# Antibody changes at a helical surface of an anti-sigma factor antagonist

The binder, an antibody Fv, covers a mostly helical surface of a bacterial anti-sigma factor antagonist, where leucines and phenylalanines lie beside lysines and an arginine.

Target sequence: MKFDTKKEKGFTVVSITGKMDALTTPEAESKLTGLIEAGERDLVVDLEGLDYISSAGLRGILATAKRLKAERGDIVFANLQGHVTEVFKISGFHSLFKIFDSVDAAVNELRRTE

Starting design: VH: EVQLVESGGGLVQPGGSLRLSCAASGFTDDYYLIHWVRQSPGKGLEWVARIMPLIDNTRYADSVKGRFTISADTSKNTAYLQMNSLRAEDTAIYYCSRSDALMPHLLEYWGQGTLVTVSS VL: DIQMTQSPILLSASVGDRVTITCRASQDIGNLLAWYQQRTNGSPRLLIYSASTLRSGVPSRFSGSRSGTDFTLTISSLQPEDIADYYCQQMLDLPLTFGAGTKVEIK

A model of the two together, with the target as the first chain:
């Protein structure tokens, strides 16, 4: 699993590459928690490179959303691919979270609601 | 064990308002949704609304949008359904149900129901 | 919206009989289907989810299966306590939608 961050038009964009499963999710949660503790409140999560997500990965997303809600922040997703798109649909996560076709679309929406 | 108890049903005139409560117990974590589902002889079982309290995410059936509001008080483990502008077709037994957040569309636990009658 | 067409509406059977209830989805829902039992004056009770997974504590005489968009609930040997209404529900998308129900009674 590869975890990268960058700024796009003032927003933090997190790219997660590889797999989010029981083995890799704790590292992803630790890094996301670190961003939140450093003051980040609105995260755009780019999943273009994510090939697989398990129930442990989905729980990690929920835990991150809980932490952000406690800080009055938000989490949005962009660039879901293949199997991960299907998992979000089957799990109903597409009804729980905002999902965008691109990082630019996600960032533009966050800027509009600032 | 998870238990759900609805309350607040009753007789109300068309255009009136009513607030239903769903008191919950036996939770093991915060990763759940609460749904309201109603049952009537004419429409059978009909999903009405749901909330995920953790992230305050709500969704409504088209038939109740703008008239009903779902909310939750996690400190009391209670969800609410505020029903305004009630119509005769809202007459039903209202159930609350709990789903796990990883299976948010599975209605795993159900309360006993509370009757709402809307009659002129 | 996804429509669930359930049949039969009424099923009369004897204790010990095999009982079959069917439910058809108006579109592909994968295995995302649940079955509920509702006894007279009771609330719905989950029996089966994901088409064929038996909920813990539900008797093994209950089973579920899928063929395309057709789903079947089977009671292998009907017992008196199985007298109830039975409903299917699609688990794919909002609004959640149910079949019209099947009343199972002892003749």
């Amino acid at each position: 699993m590869k975890f990268d961050t960058k700024k796009e038009k003032g927003f933090t964009v997190v790219s997660i590459t590889g797999k989010m499963d029981a083995l890799t999710t704790p590292e992803a949660e630790s890094k996301l928690t670190g961003l939140i503790e450093a003051g980040e409140r609105d995260l755009v999560v780019d999943l273009e490179g994510l090939d697989y997500i398990s129930s442990a990965g989905l729980r990690g997303i929920l835990a991150t959303a809980k932490r952000l809600k406690a800080e009055r922040g938000d989490i949005v997703f962009a660039n879901l691919q293949g199997h991960v798109t299907e998992v979000f649909k089957i799990s109903g996560f597409h009804s729980l979270f905002k999902i965008f076709d691109s990082v630019d679309a996600a960032v533009n929406e966050l800027r509009r609601t600032e | 064990e998870v238990q759900l108890v609805e309350s607040g049903g009753g007789l109300v005139q068309p255009g009136g308002s009513l607030r239903l409560s769903c008191a919950a117990s036996g939770f093991t974590d915060d990763y759940y949704l609460i749904h309201w589902v109603r049952q009537s002889p004419g429409k059978g079982l009909e999903w009405v609304a749901r909330i995920m309290p953790l992230i305050d995410n709500t969704r409504y059936a088209d038939s109740v949008k703008g008239r009903f509001t779902i909310s939750a008080d996690t400190s009391k483990n209670t969800a609410y359904l505020q029903m305004n502008s009630l119509r005769a077709e809202d007459t039903a037994i209202y159930y609350c149900s709990r789903s796990d957040a990883l299976m948010p569309h599975l209605l795993e636990y159900w309360g006993q129901g509370t009757l709402v009658t809307v009659s002129s | 919206d996804i429509q669930m067409t359930q049949s039969p509406i009424l099923l009369s059977a004897s204790v010990g009989d095999r009982v079959t209830i069917t439910c058809r989805a108006s579109q592909d829902i994968g295995n995302l289907l649940a079955w509920y039992q509702q006894r007279t004056n009771g609330s719905p009770r989950l029996l089966i989810y994901s088409a064929s997974t038996l909920r813990s504590g539900v008797p093994s005489r209950f089973s579920g299966s899928r063929s395309g968009t057709d789903f079947t609930l089977t009671i292998s040997s009907l017992q008196p306590e199985d007298i109830a209404d039975y409903y299917c529900q699609q688990m794919l998308d909002l609004p959640l939608t149910f079949g019209a129900g099947t009343k199972v009674e002892i003749k």

All structures and effects described here come from computation rather than experiment. Numbering is sequential along each chain. Binder residues are marked heavy or light, and unmarked residues belong to the target. Each mutant is made from, and compared with, the best design so far, called the reference.

## Heavy CDR1 and CDR3 around L62

Heavy A101P replaces an alanine that grazes L62, S91, F93 and L96. Predicted binding is reduced. The proline settles against L62, but its ring may restrict the loop's backbone unfavorably.

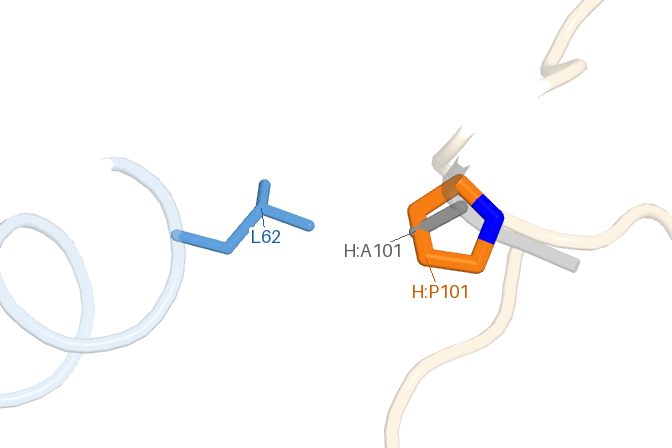
Heavy A101P beside L62, with the old side chain gray, the new one orange and the target blue. Each close-up shows one of several predicted models, with close polar atoms joined by dashes; the text follows the consensus of the predictions, so the two can differ.

Heavy Y31F + heavy L102D + light L94V alters a tyrosine against L62 and A63, a leucine against L58, R59, L62 and F93, and a leucine skimming S95. With these changes, binding is expected to be severely impaired. The phenylalanine and valine keep the old contacts, while heavy D102 and heavy D29 form salt bridges with R59. Lost hydrophobic packing at heavy 102 is a plausible cause, though it is not isolated.

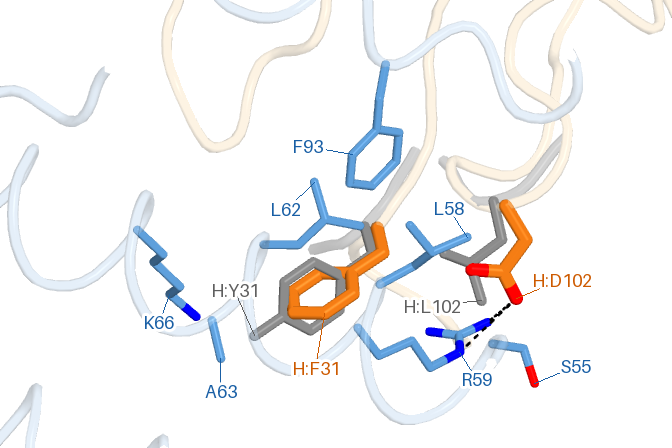
Heavy L102D and heavy Y31F with L58, R59, L62, A63 and F93.

## Heavy CDR2 near A65 and L96

Heavy I55D changes an isoleucine resting on A65 and F97. By the model's reckoning, this mutant is a weaker binder than the reference. The aspartate only brushes K69 and L96, and heavy L54 takes up contact with A65. A short, charged side chain probably suits this nonpolar spot poorly.

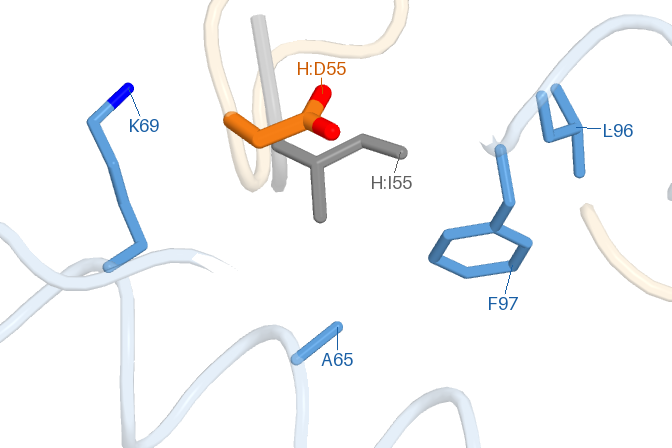
Heavy I55D with A65, K69, L96 and F97.

Heavy N57D replaces an asparagine that lies against L96 and hydrogen-bonds to its backbone. The modelled interaction loses strength. The aspartate makes only marginal contact with S95 and L96, so it may pay for shedding water without gaining a partner for its charge.

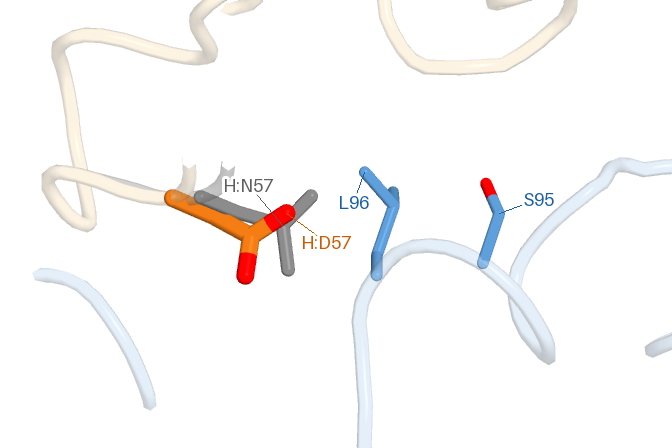
Heavy N57D beside S95 and L96.

## The heavy loops along R59 to K69

Heavy Y31F + heavy L102E + light L32I changes the tyrosine on L62 and A63, the leucine on L58, R59, L62 and F93, and a leucine on I90. Computed binding is reduced. The phenylalanine adds K66 to its contacts, and the isoleucine retains I90. The glutamate lies along R59 and pairs with its charge but gives up the three hydrophobic partners, again suggesting that a salt bridge cannot replace them.

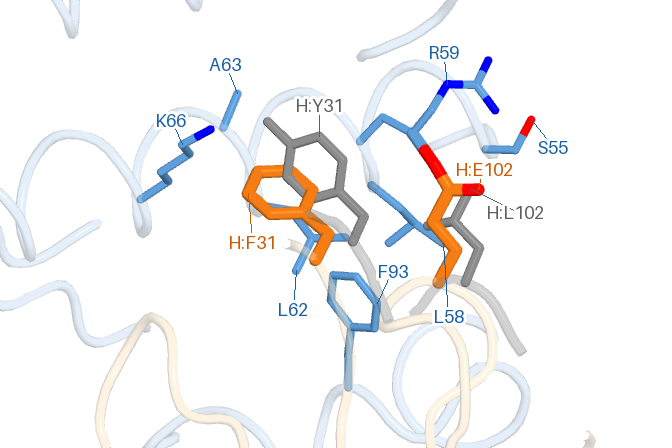
Heavy L102E and heavy Y31F with L58, R59, L62, K66 and F93.

Heavy L54H + heavy N57I + heavy M103Q replaces a leucine against K66, the asparagine bonded to the L96 backbone, and a methionine with no consistent target contact. The prediction is an improvement, and this mutant becomes the reference. The new residues touch only lightly: histidine at K66 and K69, isoleucine at L96 and F97, and glutamine at S91. Elsewhere, heavy R50 and light L94 gain packing against S95, heavy I55 gains K66, and heavy M52 loses L96. The benefit may come from this resettling of neighbors, and no single change can be credited.

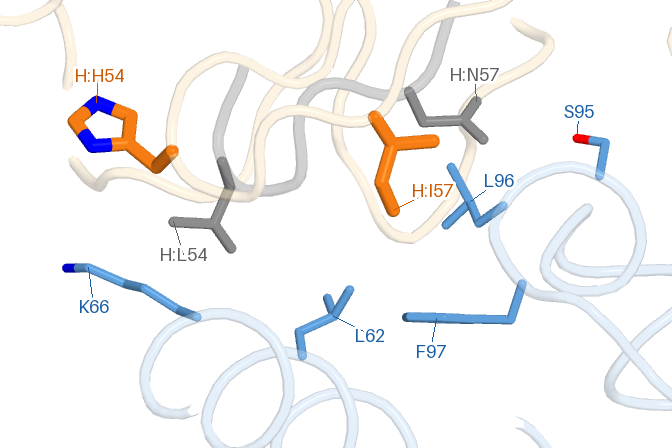
Heavy L54H and heavy N57I with L62, K66, S95, L96 and F97.

Heavy Y31D removes a ring that now covers L62, A63 and K66. The model rates the mutant a weaker binder than the reference. The aspartate keeps L62 and forms salt bridges with R59 and K66, but heavy D30 loses its own bridge to K66. The ring's broad contact seems worth more than a charge that competes with its neighbor.

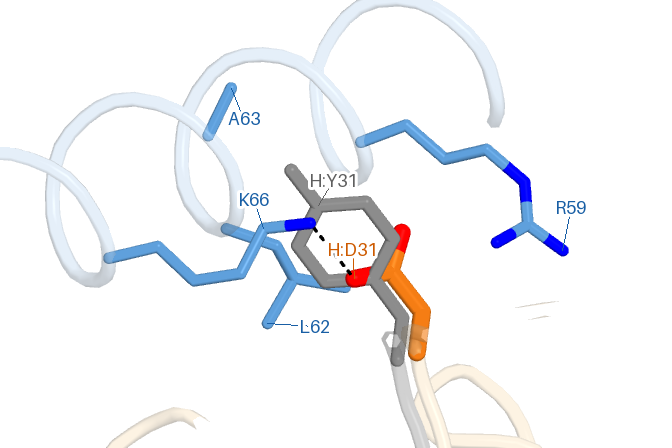
Heavy Y31D with R59, L62, A63 and K66.

Heavy L33R + heavy L102P + heavy P104K alters a leucine on L96, the leucine on L58, R59, L62 and F93, and a proline on S91, G92 and L96. The predicted interaction loses much of its strength. The complex cannot be modelled reliably, so contacts offer no explanation. Two positive charges near hydrophobic residues and a relocated proline could each contribute.

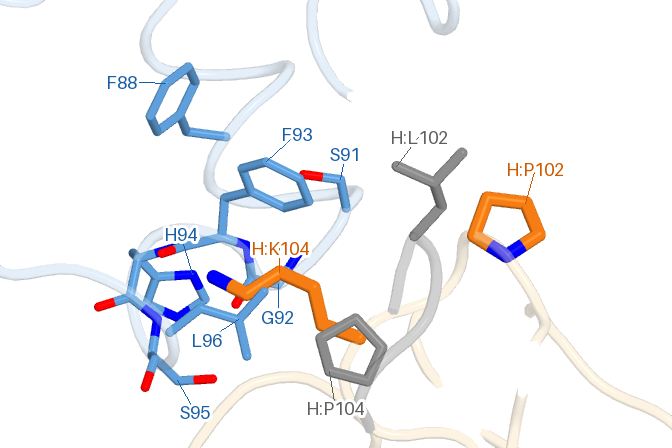
Heavy L102P and heavy P104K, laid onto the reference's pose, with S91, G92, F93 and L96.

Heavy I55Y replaces the isoleucine now lying against A65 and K66. Predicted binding falls sharply. The tyrosine keeps both contacts and hydrogen-bonds to the L62 backbone, while heavy D56 loses its packing with K69. These contacts hardly explain so large a drop, although the ring may be too bulky for the site.

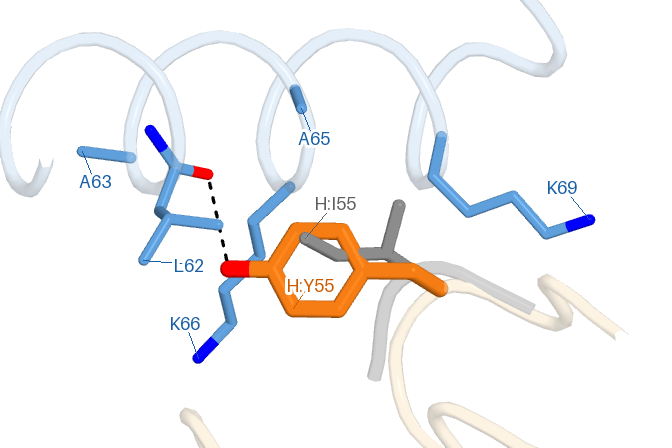
Heavy I55Y with L62, A65, K66 and K69.

Heavy D56E lengthens an acidic side chain that rests against K69. Essentially no change in binding is expected, and the reference is retained. The glutamate still meets K69, and heavy H54 gains packing with K66. The flexible lysine probably accommodates either length.

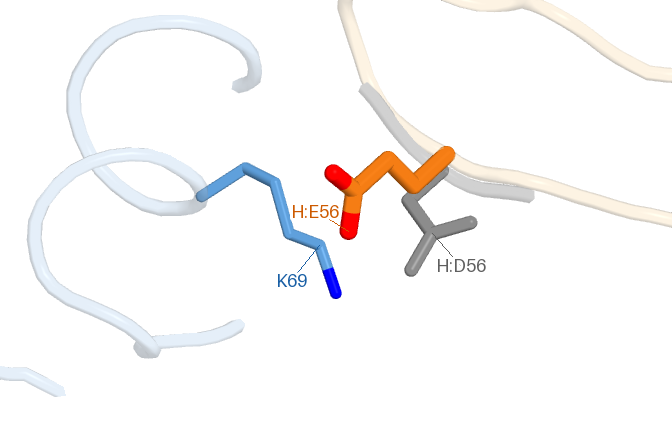
Heavy D56E beside K69.

Heavy Y31D + heavy A101V + heavy L102D changes three residues that share L62, with the tyrosine also covering A63 and K66 and the leucine L58, R59 and F93. This mutant is modelled as a far weaker binder. Its placement on the target is too uncertain to assign contacts, but exchanging two large side chains for aspartates plausibly strips the cover from the hydrophobic patch.

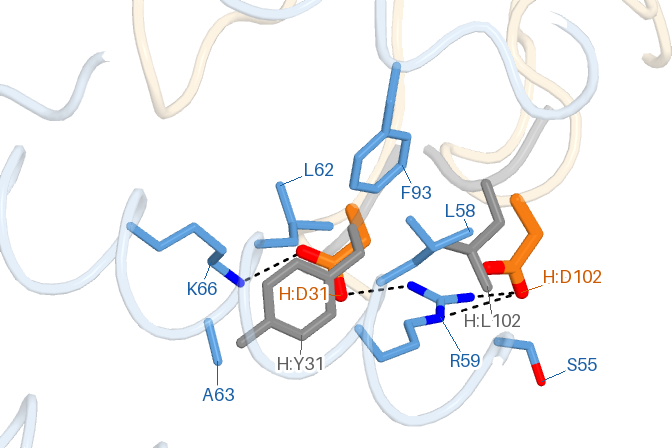
Heavy L102D and heavy Y31D with L58, R59, L62, A63, K66 and F93.

Heavy L33I + heavy H54D + heavy I55L alters the leucine on L96, the histidine grazing K66 and K69, and the isoleucine on A65 and K66. The computed interaction weakens against the reference. Heavy L55 adds F97, and heavy D54 forms a salt bridge with K66 as heavy D30 loses one. Heavy I33 scarcely reaches L96, and packing is lost between heavy R50 and S95 and between heavy D56 and K69. These scattered losses apparently outweigh the gains.

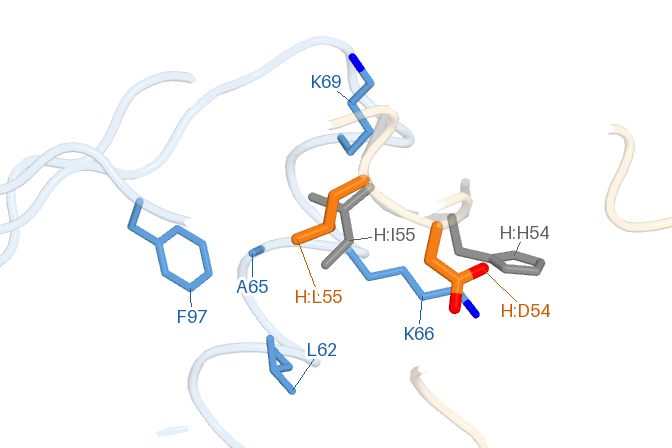
Heavy I55L and heavy H54D with A65, K66, K69 and F97.

## The heavy loops between L62 and the S91 to L96 segment

Heavy M52L replaces a methionine that contacts L62 in the reference. Predicted binding improves, and the change is carried forward. The leucine sits against L96, and heavy H105 gains contact with G92. A branched, less flexible side chain may fit this nonpolar surface at a lower cost in ordering.

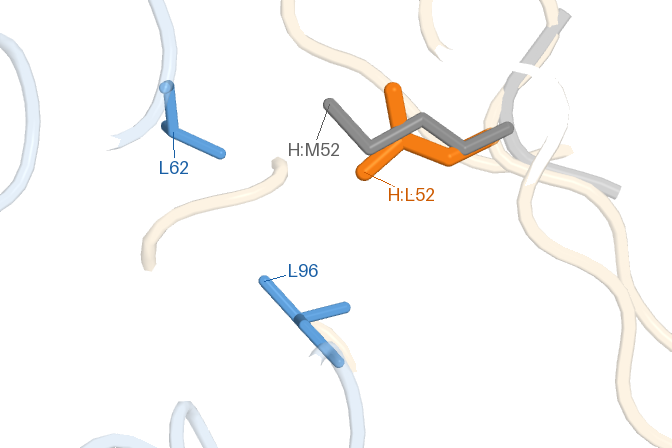
Heavy M52L with L62 and L96.

Heavy H105Q changes a histidine that lies against G92 and S95 and hydrogen-bonds to the latter. If it is introduced, binding is expected to suffer. The glutamine preserves the hydrogen bond but not the packing, and heavy R50 also loses packing with S95, although heavy P104 gains S91. The flat ring therefore seems to matter beyond its hydrogen bond.

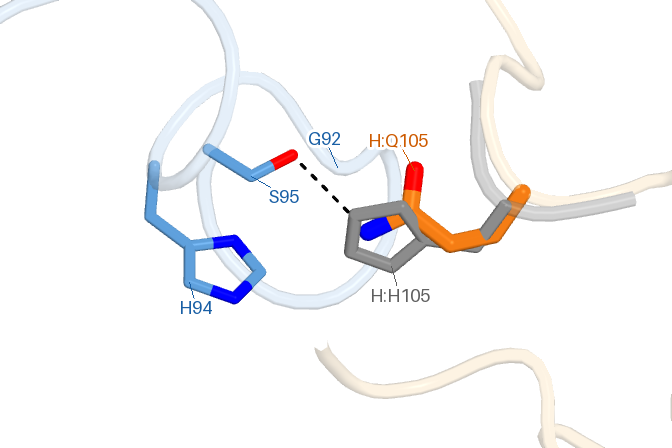
Heavy H105Q with G92, H94 and S95.

Heavy Y31F + heavy L52M + heavy A101P alters the tyrosine on L62, A63 and K66, the leucine on L96, and the alanine on L62. The model makes this a much weaker binder than the reference. All three new residues touch L62, but heavy 31 loses A63, heavy 52 and heavy L33 lose L96, and heavy D30 parts from K66. New contacts from heavy L102 to S55 and heavy P104 to S91 appear insufficient. The methionine and proline each fare worse in single comparisons, so the phenylalanine's share is unclear.

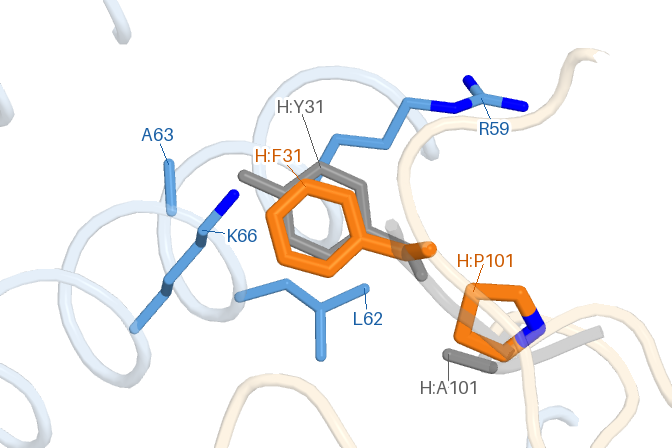
Heavy Y31F and heavy A101P with R59, L62, A63 and K66.

Heavy P104V replaces a proline resting on G92 and L96. The modelled interaction gains strength, and the change is kept. The valine retains both contacts and forms a backbone-to-backbone hydrogen bond with S91. Heavy L102 trades L62 for S55, while heavy D30 and heavy I57 lose packing with K66 and F97, respectively. The gain plausibly comes from the new bond, since valine has the backbone NH that proline lacks.

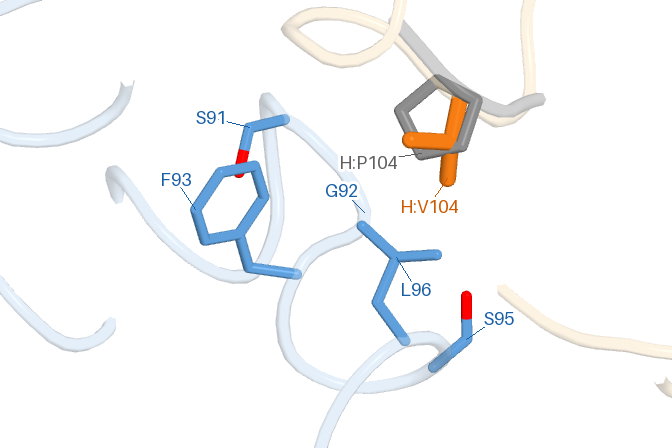
Heavy P104V with S91, G92, F93, S95 and L96.

## The interface as a whole

The best design carries heavy M52L + heavy L54H + heavy N57I + heavy M103Q + heavy P104V. It is predicted to bind far better than the starting design, and its interface is modelled with confidence.

Final design: VH: EVQLVESGGGLVQPGGSLRLSCAASGFTDDYYLIHWVRQSPGKGLEWVARILPHIDITRYADSVKGRFTISADTSKNTAYLQMNSLRAEDTAIYYCSRSDALQVHLLEYWGQGTLVTVSS VL: DIQMTQSPILLSASVGDRVTITCRASQDIGNLLAWYQQRTNGSPRLLIYSASTLRSGVPSRFSGSRSGTDFTLTISSLQPEDIADYYCQQMLDLPLTFGAGTKVEIK

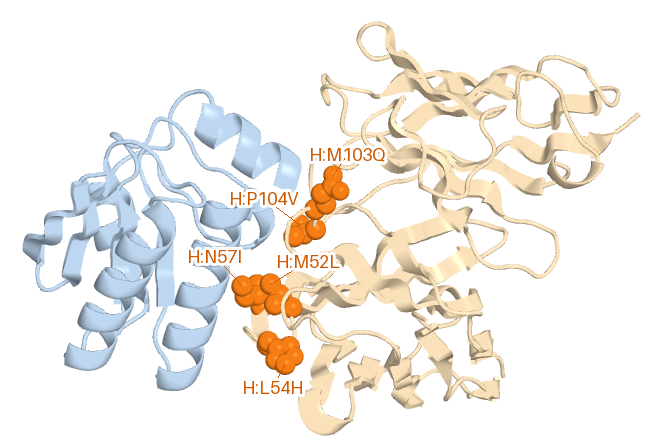
The final complex, with the target pale blue, the binder pale orange and side chains that differ from the start as orange spheres.

The predictions favor close nonpolar packing: leucine at heavy 102 against L58 and F93, tyrosine at heavy 31 over L62 and A63, isoleucine at heavy 55 against A65, and leucine at heavy 52 on L96. Light L32 and light L94 extend this cover to I90 and S95.

Among polar contacts, they favor a valine at heavy 104 whose backbone bonds to S91, and a histidine at heavy 105 bonding to S95. Heavy R50 and heavy R59 also hold the S95 backbone, and light L92 makes a backbone hydrogen bond to H94. One acidic partner per lysine appears sufficient: heavy D30 for K66, and aspartate or glutamate at heavy 56 for K69.

The predictions disfavor aspartate at heavy 31, 55 or 57, tyrosine at heavy 55, and proline at heavy 101. Every combination that places an acid at heavy 102 also fares worse. Although this surface offers several positive charges, the favored designs do not give up hydrophobic packing to pair with them.